# Nanobody swaps against an Alteromonadales orphan protein

The target is an orphan protein from Alteromonadales; the sequence shown may be one domain of it.

Target sequence: MVSINLKCTLFAPPEKVAAVLLEHAYLERFFNAQFSQLKPHNKGEMKGGAGAIRQVKTPLVAFNEQIIHASSNHICYRIMGDKPVENHQGDIYLTPIEYEGNTATALRYCIAFRPPWWMPDSLIKLLVKHDISQALKKLQHYFKRAQHDH

Starting nanobody, numbered sequentially along the chain: QVQLVESGGGLVQAGGSLRLSCAASGRTSDIIMSGWFRQAPGKEREFVAAIIPAYDLPYYADSVKGRFTISRDNAKNTVYLQMNSLKPEDTAVYYCAAVLPDKYSKEPGSFEVYWGQGTQVTVSS

Structure prediction before any mutation:
């Protein structure tokens, strides 16, 4: 079982961060993958929220993910089925904090899964951790630029 | 479909060097990961090294890090394992592996793993 936990601070309130992270078709701006929405969120859910299904095409493999839960403070998603990895779950926690007199977000990104036997745990952990770390840096730049351009 | 042929194994004294080659043919452009595994007598097959073309990233088991180098020659569709500072515990049959997407599976995220026949490496003390 591989487990990854990453943190960063984003200069935007949690609701704005969540909205951006749920713009599935535009996530390529931050993540090293192509995204397309296959199914919209369920009735009564926030845009891009619970029930939404997205296709993810990474440099290695393509798979589908479903948003299990989404709010201004938490996004939970899973790979549908047991390929390419088993027992996959991603959780993004968004906590409001004060930063230089404004509301910002403490983001915590948690990912867990069981890789296939031919893929060493430490190798896939290194790859995923690197890609998510880069995505968090891009998110930080995005929100810094958005605030500056007010 | 991919075929893999290893070469370069043999007998070497401790502290010596060997270079293994793995020539690939067939659907070589679809390979997402190439690697080396080894199996010593009475032990399970274990990971040694891999290279992932999309990231241009070599990766090594801790037991060989700093001593072994994986590389590839795209023009020849060949992956190499340069083994330096060899130890008796490196004695094993070395297998080349290639991982491809399973184009015929209806399940997203499926892979196929292809293996070579293996090449014996024996390190004498």

Structures and binding effects alike were computed by a model judging the interface, and none of them was measured.

## Trial 1: I to V at position 52, K to N at position 106

In the starting design, I52 in CDR2 packed against the target's L123 and L127. K106, in CDR3, had no steady contact with the target. With both swaps, the overall complex was predicted to be about as tightly bound, and the starting design stayed the baseline. V52 kept L123 but lost L127, Y55 lost its contact with P59, and N106 still touched nothing steadily. Valine is slightly smaller than isoleucine but just as greasy, which may be why so little changed.

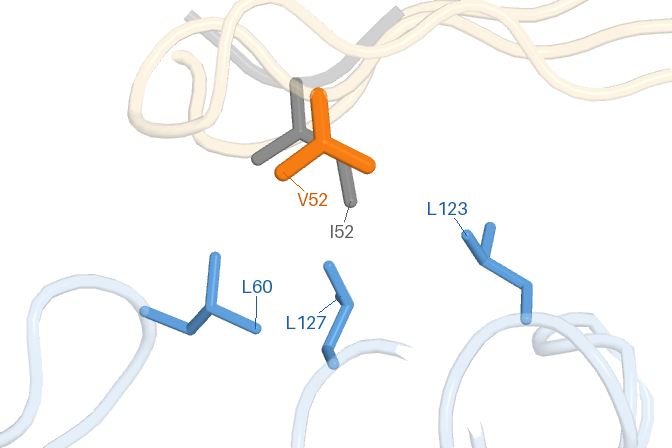
Close-up of I to V at position 52, with the old side chain in gray, the new one in orange and the target's L60, L123 and L127 in blue. The close-ups each come from a single predicted structure, whose polar contacts are dashed; only those that persist from model to model count as bonds in the text.

## Trial 2: I to V at position 52, P to Y at position 101

The same CDR2 swap returned, again replacing an isoleucine that packed on the target's L123 and L127. Its partner was in CDR3, where P101 had no steady contact. Predicted affinity for the target after the two swaps improved, and this design became the new baseline. Y101 packed on V61 and its side chain hydrogen-bonded to the backbone of A62. V52 now lay against L60, and the side chain of K103 gained hydrogen bonds to the backbones of T58 and P59, while the backbone hydrogen bond between G109 and A62 was lost. Tyrosine offers both an aromatic ring and a hydroxyl, so Y101 is the likelier source of the gain, though it was not tested alone.

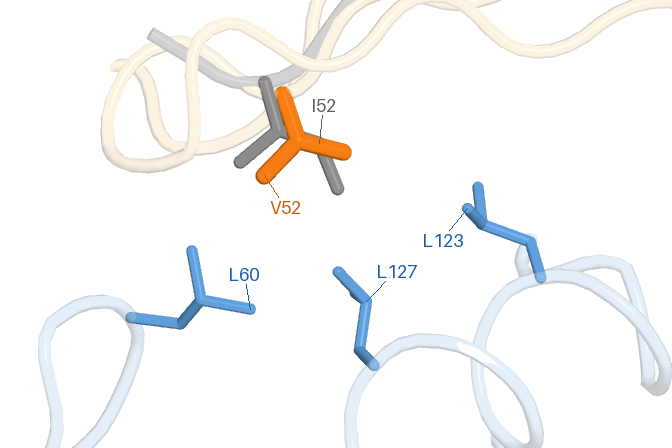
Close-up of I to V at position 52, with the target's L60, L123 and L127.

## Trial 3: L to F at position 57, P to E at position 108

L57 in CDR2 packed on the target's L127. P108 in CDR3 sat lightly against A62, F63, N64 and K83. Engineered into the baseline, this pair was predicted to loosen binding severely, and the baseline was kept. F57 made only slight contact with L126 and L127, and E108 only grazed K83. M33, Y55 and Y59 also lost contacts with W118, P59 and P120 respectively. A charged glutamate is probably a poor neighbor for A62 and F63, even with a lysine nearby, but the two swaps cannot be separated.

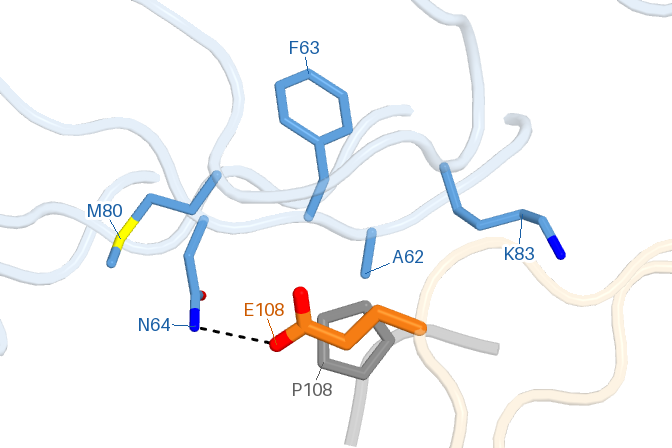
Close-up of P to E at position 108, with the target's A62, F63, N64, M80 and K83.

## Trial 4: Y to F at position 55, Y to R at position 59

Both tyrosines are in CDR2. Y55 packed on the target's P59, L60, L127 and D131 and hydrogen-bonded to D131. Y59 packed on P120, S122 and L123 and hydrogen-bonded to S122. Relative to the baseline, the double swap made a far poorer binder by prediction, and it was not carried forward. F55 kept P59, L60 and L127 but lost D131, while R59 packed on L123 and L126 without the bond to S122. K103 lost its hydrogen bonds, though the one between the backbones of G109 and A62 returned. Phenylalanine has no hydroxyl, so it cannot replace the bond to D131, which likely accounts for part of the loss.

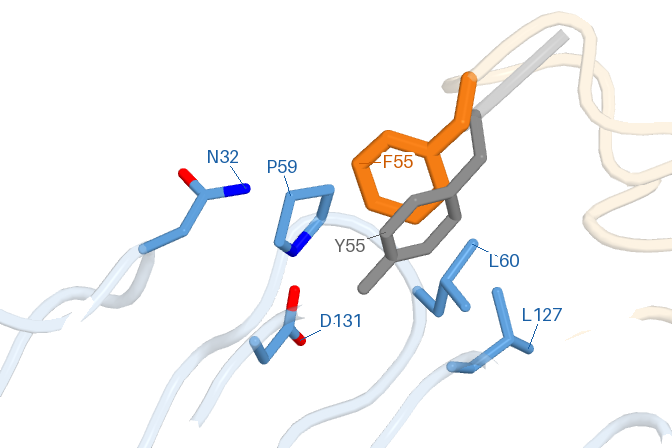
Close-up of Y to F at position 55, with the target's N32, P59, L60, L127 and D131.

## Trial 5: Y to F at position 55, S to T at position 110

Y55 again started with its packing on P59, L60, L127 and D131 and its hydrogen bond to D131. S110, in CDR3, hydrogen-bonded to the target's K83. Where these swaps were made, the binder's predicted affinity slipped a long way, and the baseline stood. F55 held only P59 and L60, and T110 was left with a marginal contact to K83. The hydrogen bonds from K103 were lost here too. Losing the tyrosine hydroxyl is again a plausible cause, but threonine's share is unknown.

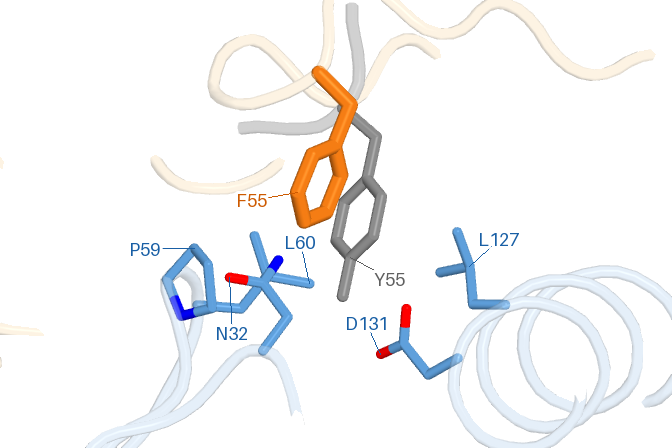
Close-up of Y to F at position 55, with the target's N32, P59, L60, L127 and D131.

## Trial 6: I to T at position 32, F to I at position 111

I32 in CDR1 packed on the target's L60. F111 in CDR3 packed on V61, P84, P116 and W118. With the two swaps, the overall complex was predicted to be more tightly bound, and the design became the new baseline. T32 stayed on L60, and I111 kept V61 and W118 but gave up both prolines. Elsewhere, F37 reached W118, Y59 reached L126 and P108 reached N64, while M33 lost W118. Isoleucine is smaller yet still greasy, which may have let its neighbors settle better, but the contacts do not settle which swap helped.

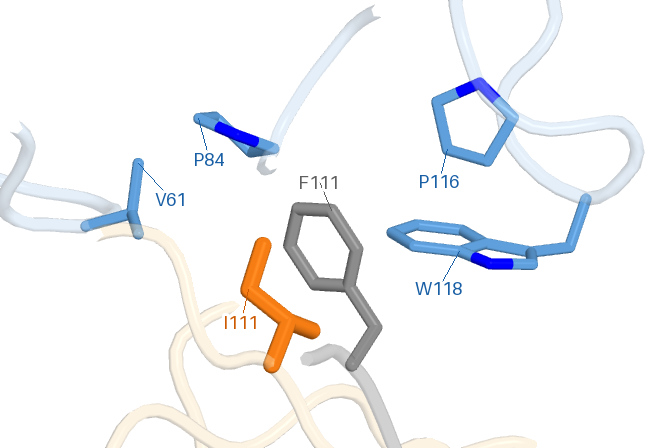
Close-up of F to I at position 111, with the target's V61, P84, P116 and W118.

## Trial 7: E to S at position 107, P to A at position 108

E107 in CDR3 had no steady contact, while its neighbor P108 packed on the target's F63 and N64. Predicted affinity after these swaps was about unchanged, so the baseline stayed. A108 kept both of its contacts and S107 made none. Alanine, though smaller, is nonpolar like proline, which fits the flat result.

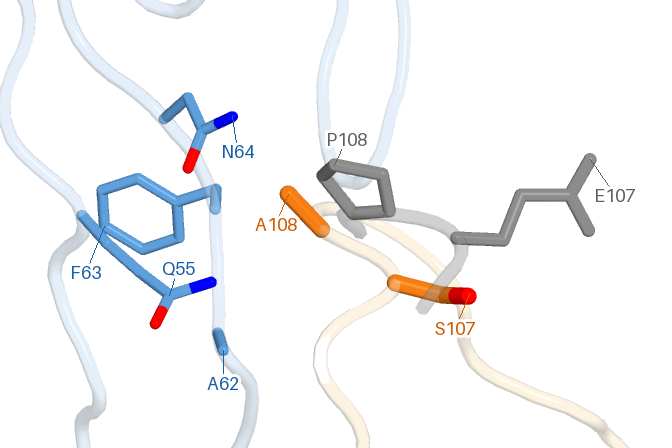
Close-up of E to S at position 107 and P to A at position 108, with the target's Q55, A62, F63 and N64.

## Trial 8: Y to H at position 55, P to I at position 108

The binder's Y55 still packed on P59, L60, L127 and D131, with its hydrogen bond to D131, and P108 on F63 and N64. Engineered into the baseline, the pair was predicted to loosen binding greatly, and it was dropped. H55 kept only P59. I108 packed on the target's Q55, A62 and F63, and Y59 lost S122 altogether. Histidine is smaller and more polar than tyrosine, so it probably filled this greasy spot poorly, and the added contacts at position 108 did not make up for it.

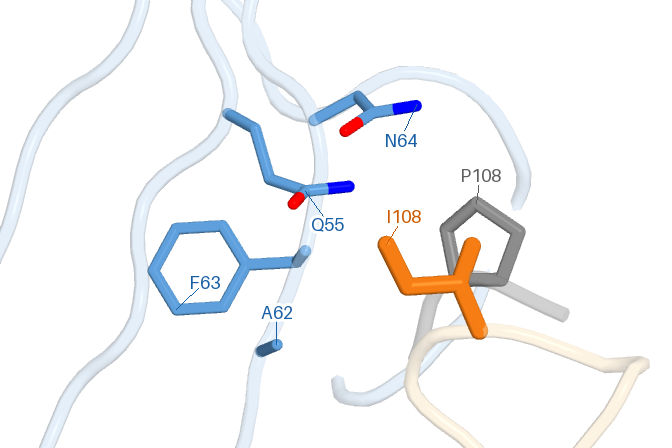
Close-up of P to I at position 108, with the target's Q55, A62, F63 and N64.

## Trial 9: L to M at position 57, G to D at position 109

L57 lay lightly against the target's L123, L126 and L127. G109 in CDR3 paired with A62 through a hydrogen bond between the two backbones. Relative to the baseline, this double swap was predicted to give a poorer binder, and the baseline was kept. M57 was left with a slight touch on L126. D109 packed on K83, but the backbone bond to A62 was gone. Opposite charges should favor aspartate beside lysine, so losing that bond may have cost more than the new contact returned.

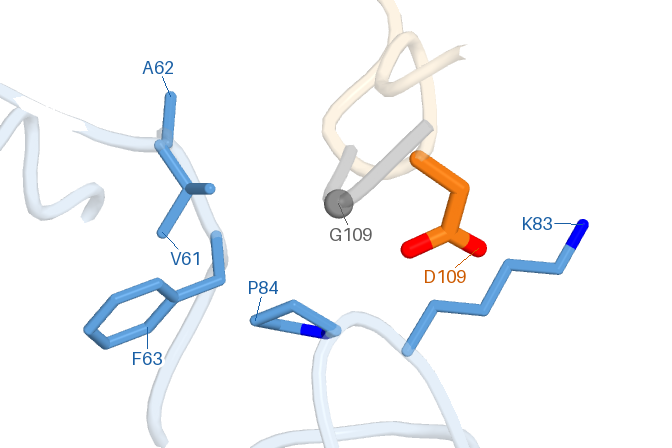
Close-up of G to D at position 109, with the target's V61, A62, F63, K83 and P84.

## Trial 10: T to V at position 32, Y to N at position 55

T32 packed on the target's L60, and Y55 held P59, L60, L127 and D131, including the hydrogen bond to D131. Where both swaps were made, predicted affinity slipped badly, and the baseline stayed. The model could not place the variant reliably, so no new contacts can be read. Asparagine lacks tyrosine's large aromatic ring, a likely handicap among the proline and leucines, but valine's part is unresolved.

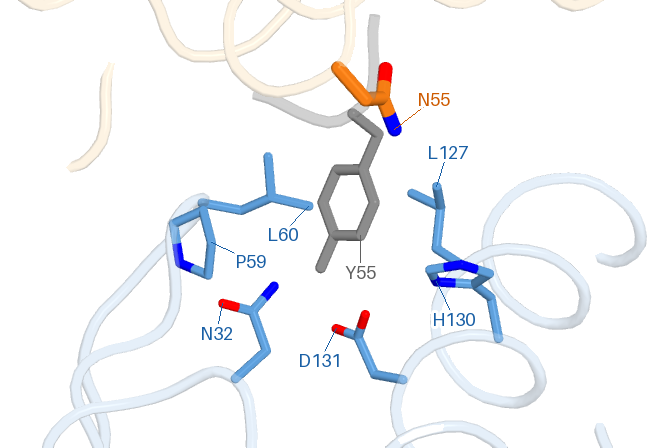
Close-up of Y to N at position 55, the variant laid onto the earlier design's pose, with the target's N32, P59, L60, L127, H130 and D131.

## Trial 11: E to S at position 107

This swap from trial 7 was now made alone, at a CDR3 residue with no steady contact. With it, the overall complex was predicted to be about as tightly bound, and the baseline was unchanged. S107 touched nothing steadily either, which fits a position that plays little direct part.

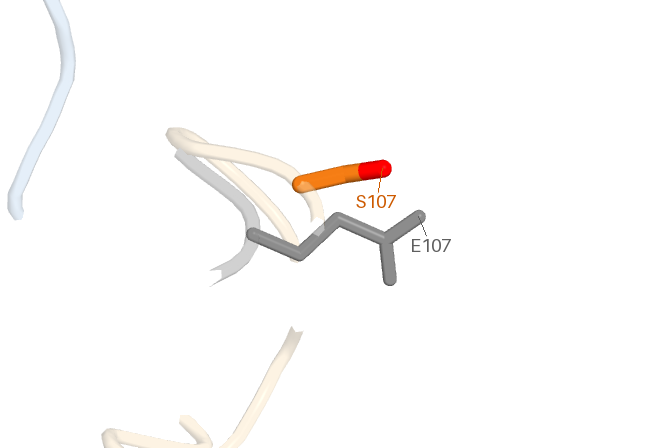
Close-up of E to S at position 107, where no target residue is close enough to be drawn.

## Trial 12: M to W at position 33, Y to L at position 59

M33 in CDR1 packed on the target's M119 and L123. Y59 packed on S122, L123 and L126 and hydrogen-bonded to S122. Predicted affinity after the two swaps was reduced, and the baseline was kept. W33 packed on W118, P120 and L123, while L59 kept S122 and L123 but lost L126 and the hydrogen bond. Leucine's side chain cannot form that bond, a likely part of the cost, though the tryptophan may also have contributed.

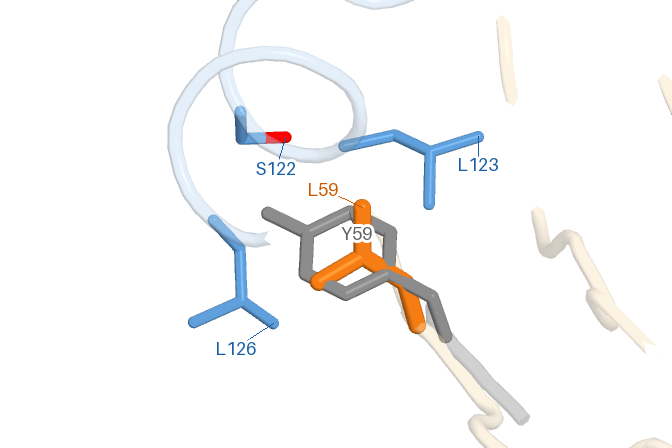
Close-up of Y to L at position 59, with the target's S122, L123 and L126.

## Trial 13: A to G at position 54, P to A at position 108

A54 in CDR2 packed on the target's P59, and P108 on F63 and N64. Engineered into the baseline, the pair was predicted to loosen binding, and it was not adopted. G54 barely reached P59, and A108 kept only F63. Glycine has no side chain to offer P59, which may explain the loss.

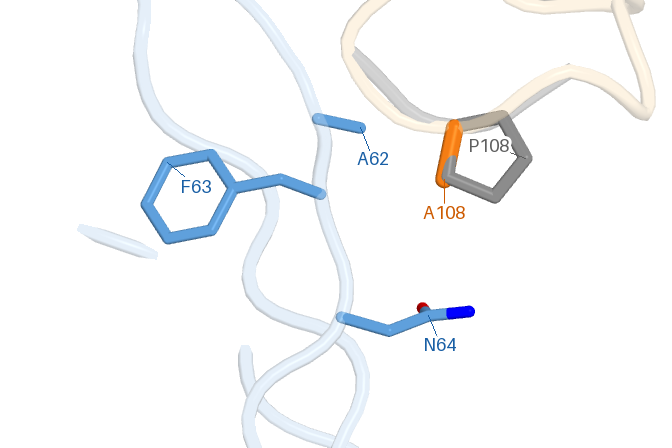
Close-up of P to A at position 108, with the target's A62, F63 and N64.

## Trial 14: P to A at position 108

Here the CDR3 swap was made alone, replacing the proline on F63 and N64. Relative to the baseline, it was predicted to give a roughly equivalent binder, and the baseline stayed. A108 again held F63 without N64. The loss in trial 13 therefore points to glycine at position 54, or to the two swaps acting together.

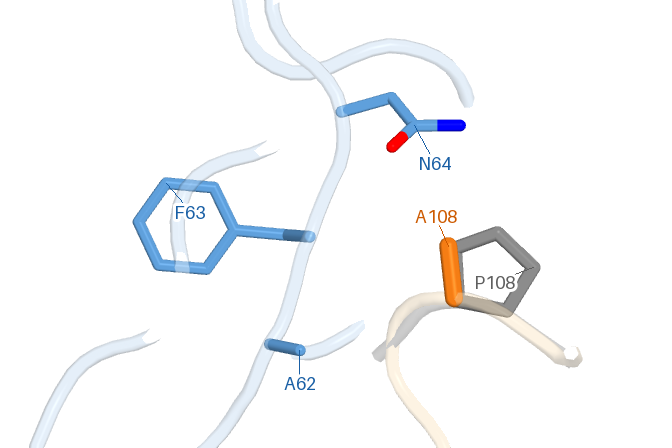
Close-up of P to A at position 108, with the target's A62, F63 and N64.

## Trial 15: Y to T at position 55, L to Q at position 57

Y55 held P59, L60, L127 and D131, with its hydrogen bond to D131, and L57 lay lightly on L123, L126 and L127. Where both were swapped, predicted affinity slipped, and the baseline was kept. T55 had only faint contact with the target's N32 and P59, and Q57 with H130. Y59 also lost S122, although M33 gained L60 and L127. Two smaller or more polar side chains probably suited this greasy patch poorly.

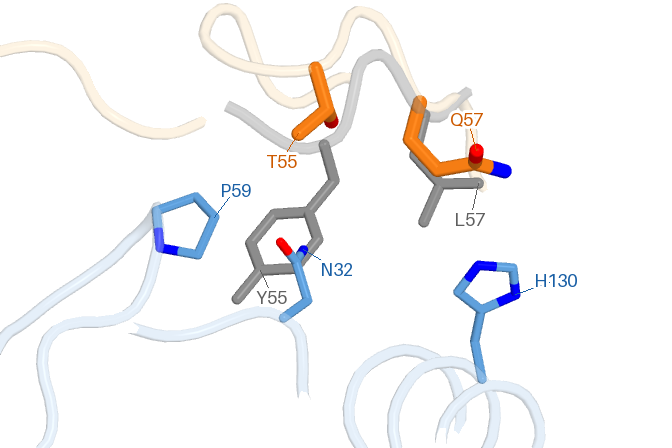
Close-up of Y to T at position 55 and L to Q at position 57, the old binder laid onto the new pose, with the target's N32, P59 and H130.

## Trial 16: Y to L at position 55, Y to F at position 101

Y55 had the same contacts as before, and Y101 packed on the target's V61 and A62. With the two swaps, the overall complex was predicted to be far more loosely bound, and the baseline stood. L55 merely brushed N32, while F101 packed on L60 and V61. Leucine is greasy but has neither ring nor hydroxyl, so grease alone was probably not enough at position 55.

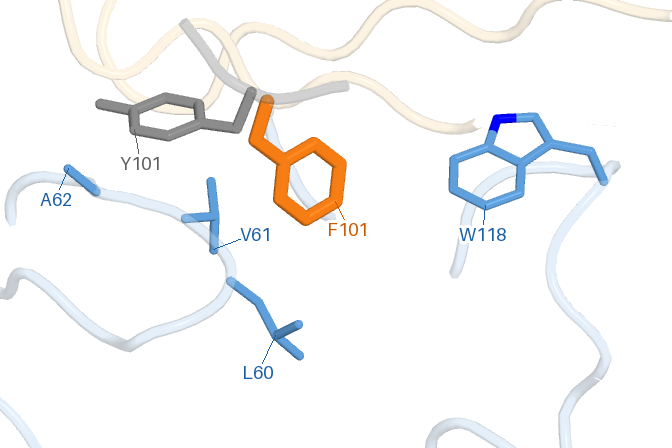
Close-up of Y to F at position 101, with the target's L60, V61, A62 and W118.

## Trial 17: Y to P at position 101, I to F at position 111

These swaps restored the starting residues at two CDR3 positions. Y101 packed on V61 and A62, and I111 on V61 and W118. Predicted affinity after the pair was reduced, and the baseline was kept. P101 had only a marginal contact with L60, whereas F111 packed on L60, V61, P84 and W118. E107 also came near the target's D82, a like charge. Proline lacks tyrosine's ring and hydroxyl, which may outweigh the phenylalanine's wider contact.

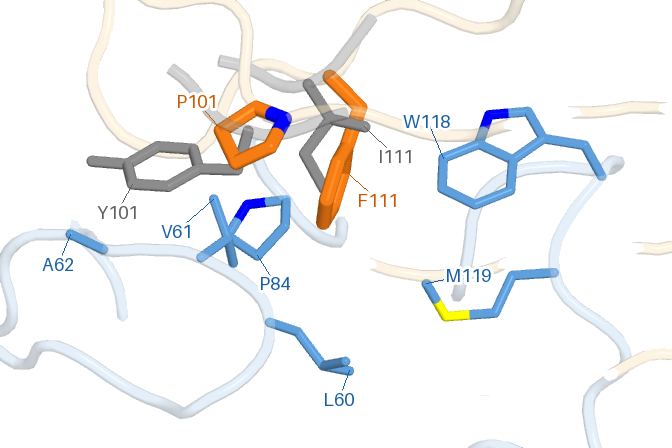
Close-up of Y to P at position 101 and I to F at position 111, with the target's L60, V61, A62, P84, W118 and M119.

## Trial 18: P to T at position 58

P58, in CDR2, had no steady contact with the target. Engineered into the baseline, the swap was predicted to tighten binding, and the design became the new baseline. T58 made no steady contact either, and M33 exchanged L123 for L60. The contacts do not explain the gain.

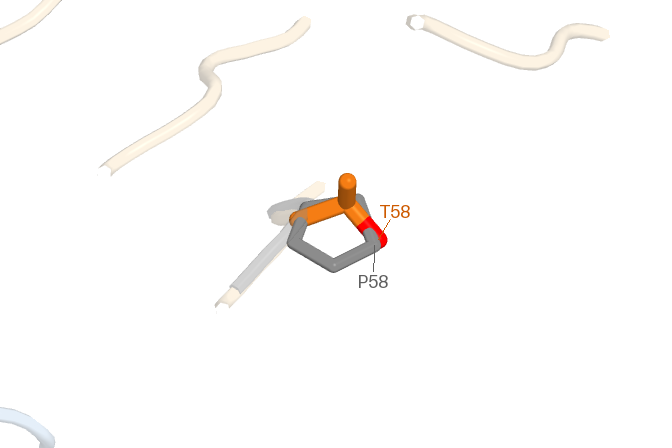
Close-up of P to T at position 58, where no target residue is close enough to be drawn.

## The best design

The design from trial 18 was the overall best, predicted to bind far better than the start. It carries T32, V52, T58, Y101 and I111.

Final nanobody: QVQLVESGGGLVQAGGSLRLSCAASGRTSDITMSGWFRQAPGKEREFVAAIVPAYDLTYYADSVKGRFTISRDNAKNTVYLQMNSLKPEDTAVYYCAAVLYDKYSKEPGSIEVYWGQGTQVTVSS

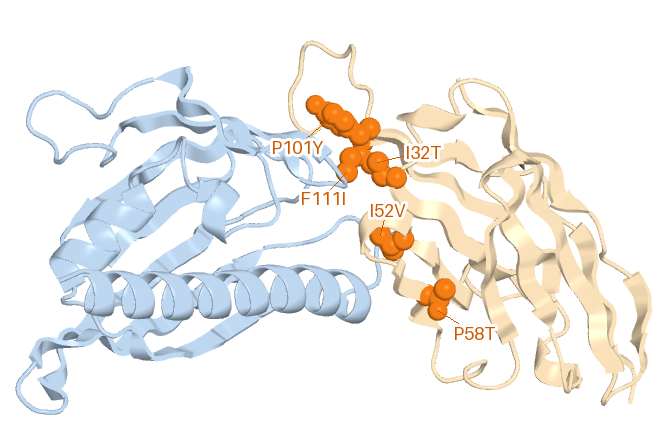
The whole final complex, target in pale blue and binder in pale orange, with the side chains that differ from the start as orange spheres.

## What this target wants from a binder

The predictions most consistently favor tyrosine at position 55, where it packs on P59, L60 and L127 and hydrogen-bonds to D131. Phenylalanine, histidine, asparagine, threonine and leucine all fared worse there, though always alongside a second swap. Tyrosine at position 59 also looks worth keeping for S122 and the nearby leucines, since arginine and leucine each appeared in weaker pairs.

At position 57, leucine is the safest choice on this evidence: phenylalanine, methionine and glutamine all came in losing pairs. Position 54 seems to need at least alanine's small side chain against P59.

In CDR3, the predictions favor tyrosine at position 101, against V61 and A62, and a compact greasy residue such as isoleucine at position 111, against V61 and W118. Both rest on paired swaps. Glycine at position 109 allows a backbone bond to A62, and aspartate there came in a weaker pair. Position 108 accepts proline or alanine, while glutamate and isoleucine appeared only in much weaker pairs.

Position 107 tolerates serine, and threonine at position 58 helped without touching the target. What to avoid, then, is trading the CDR2 tyrosines for side chains that lose the ring or the hydroxyl, or putting charge or extra polarity against the greasy patches.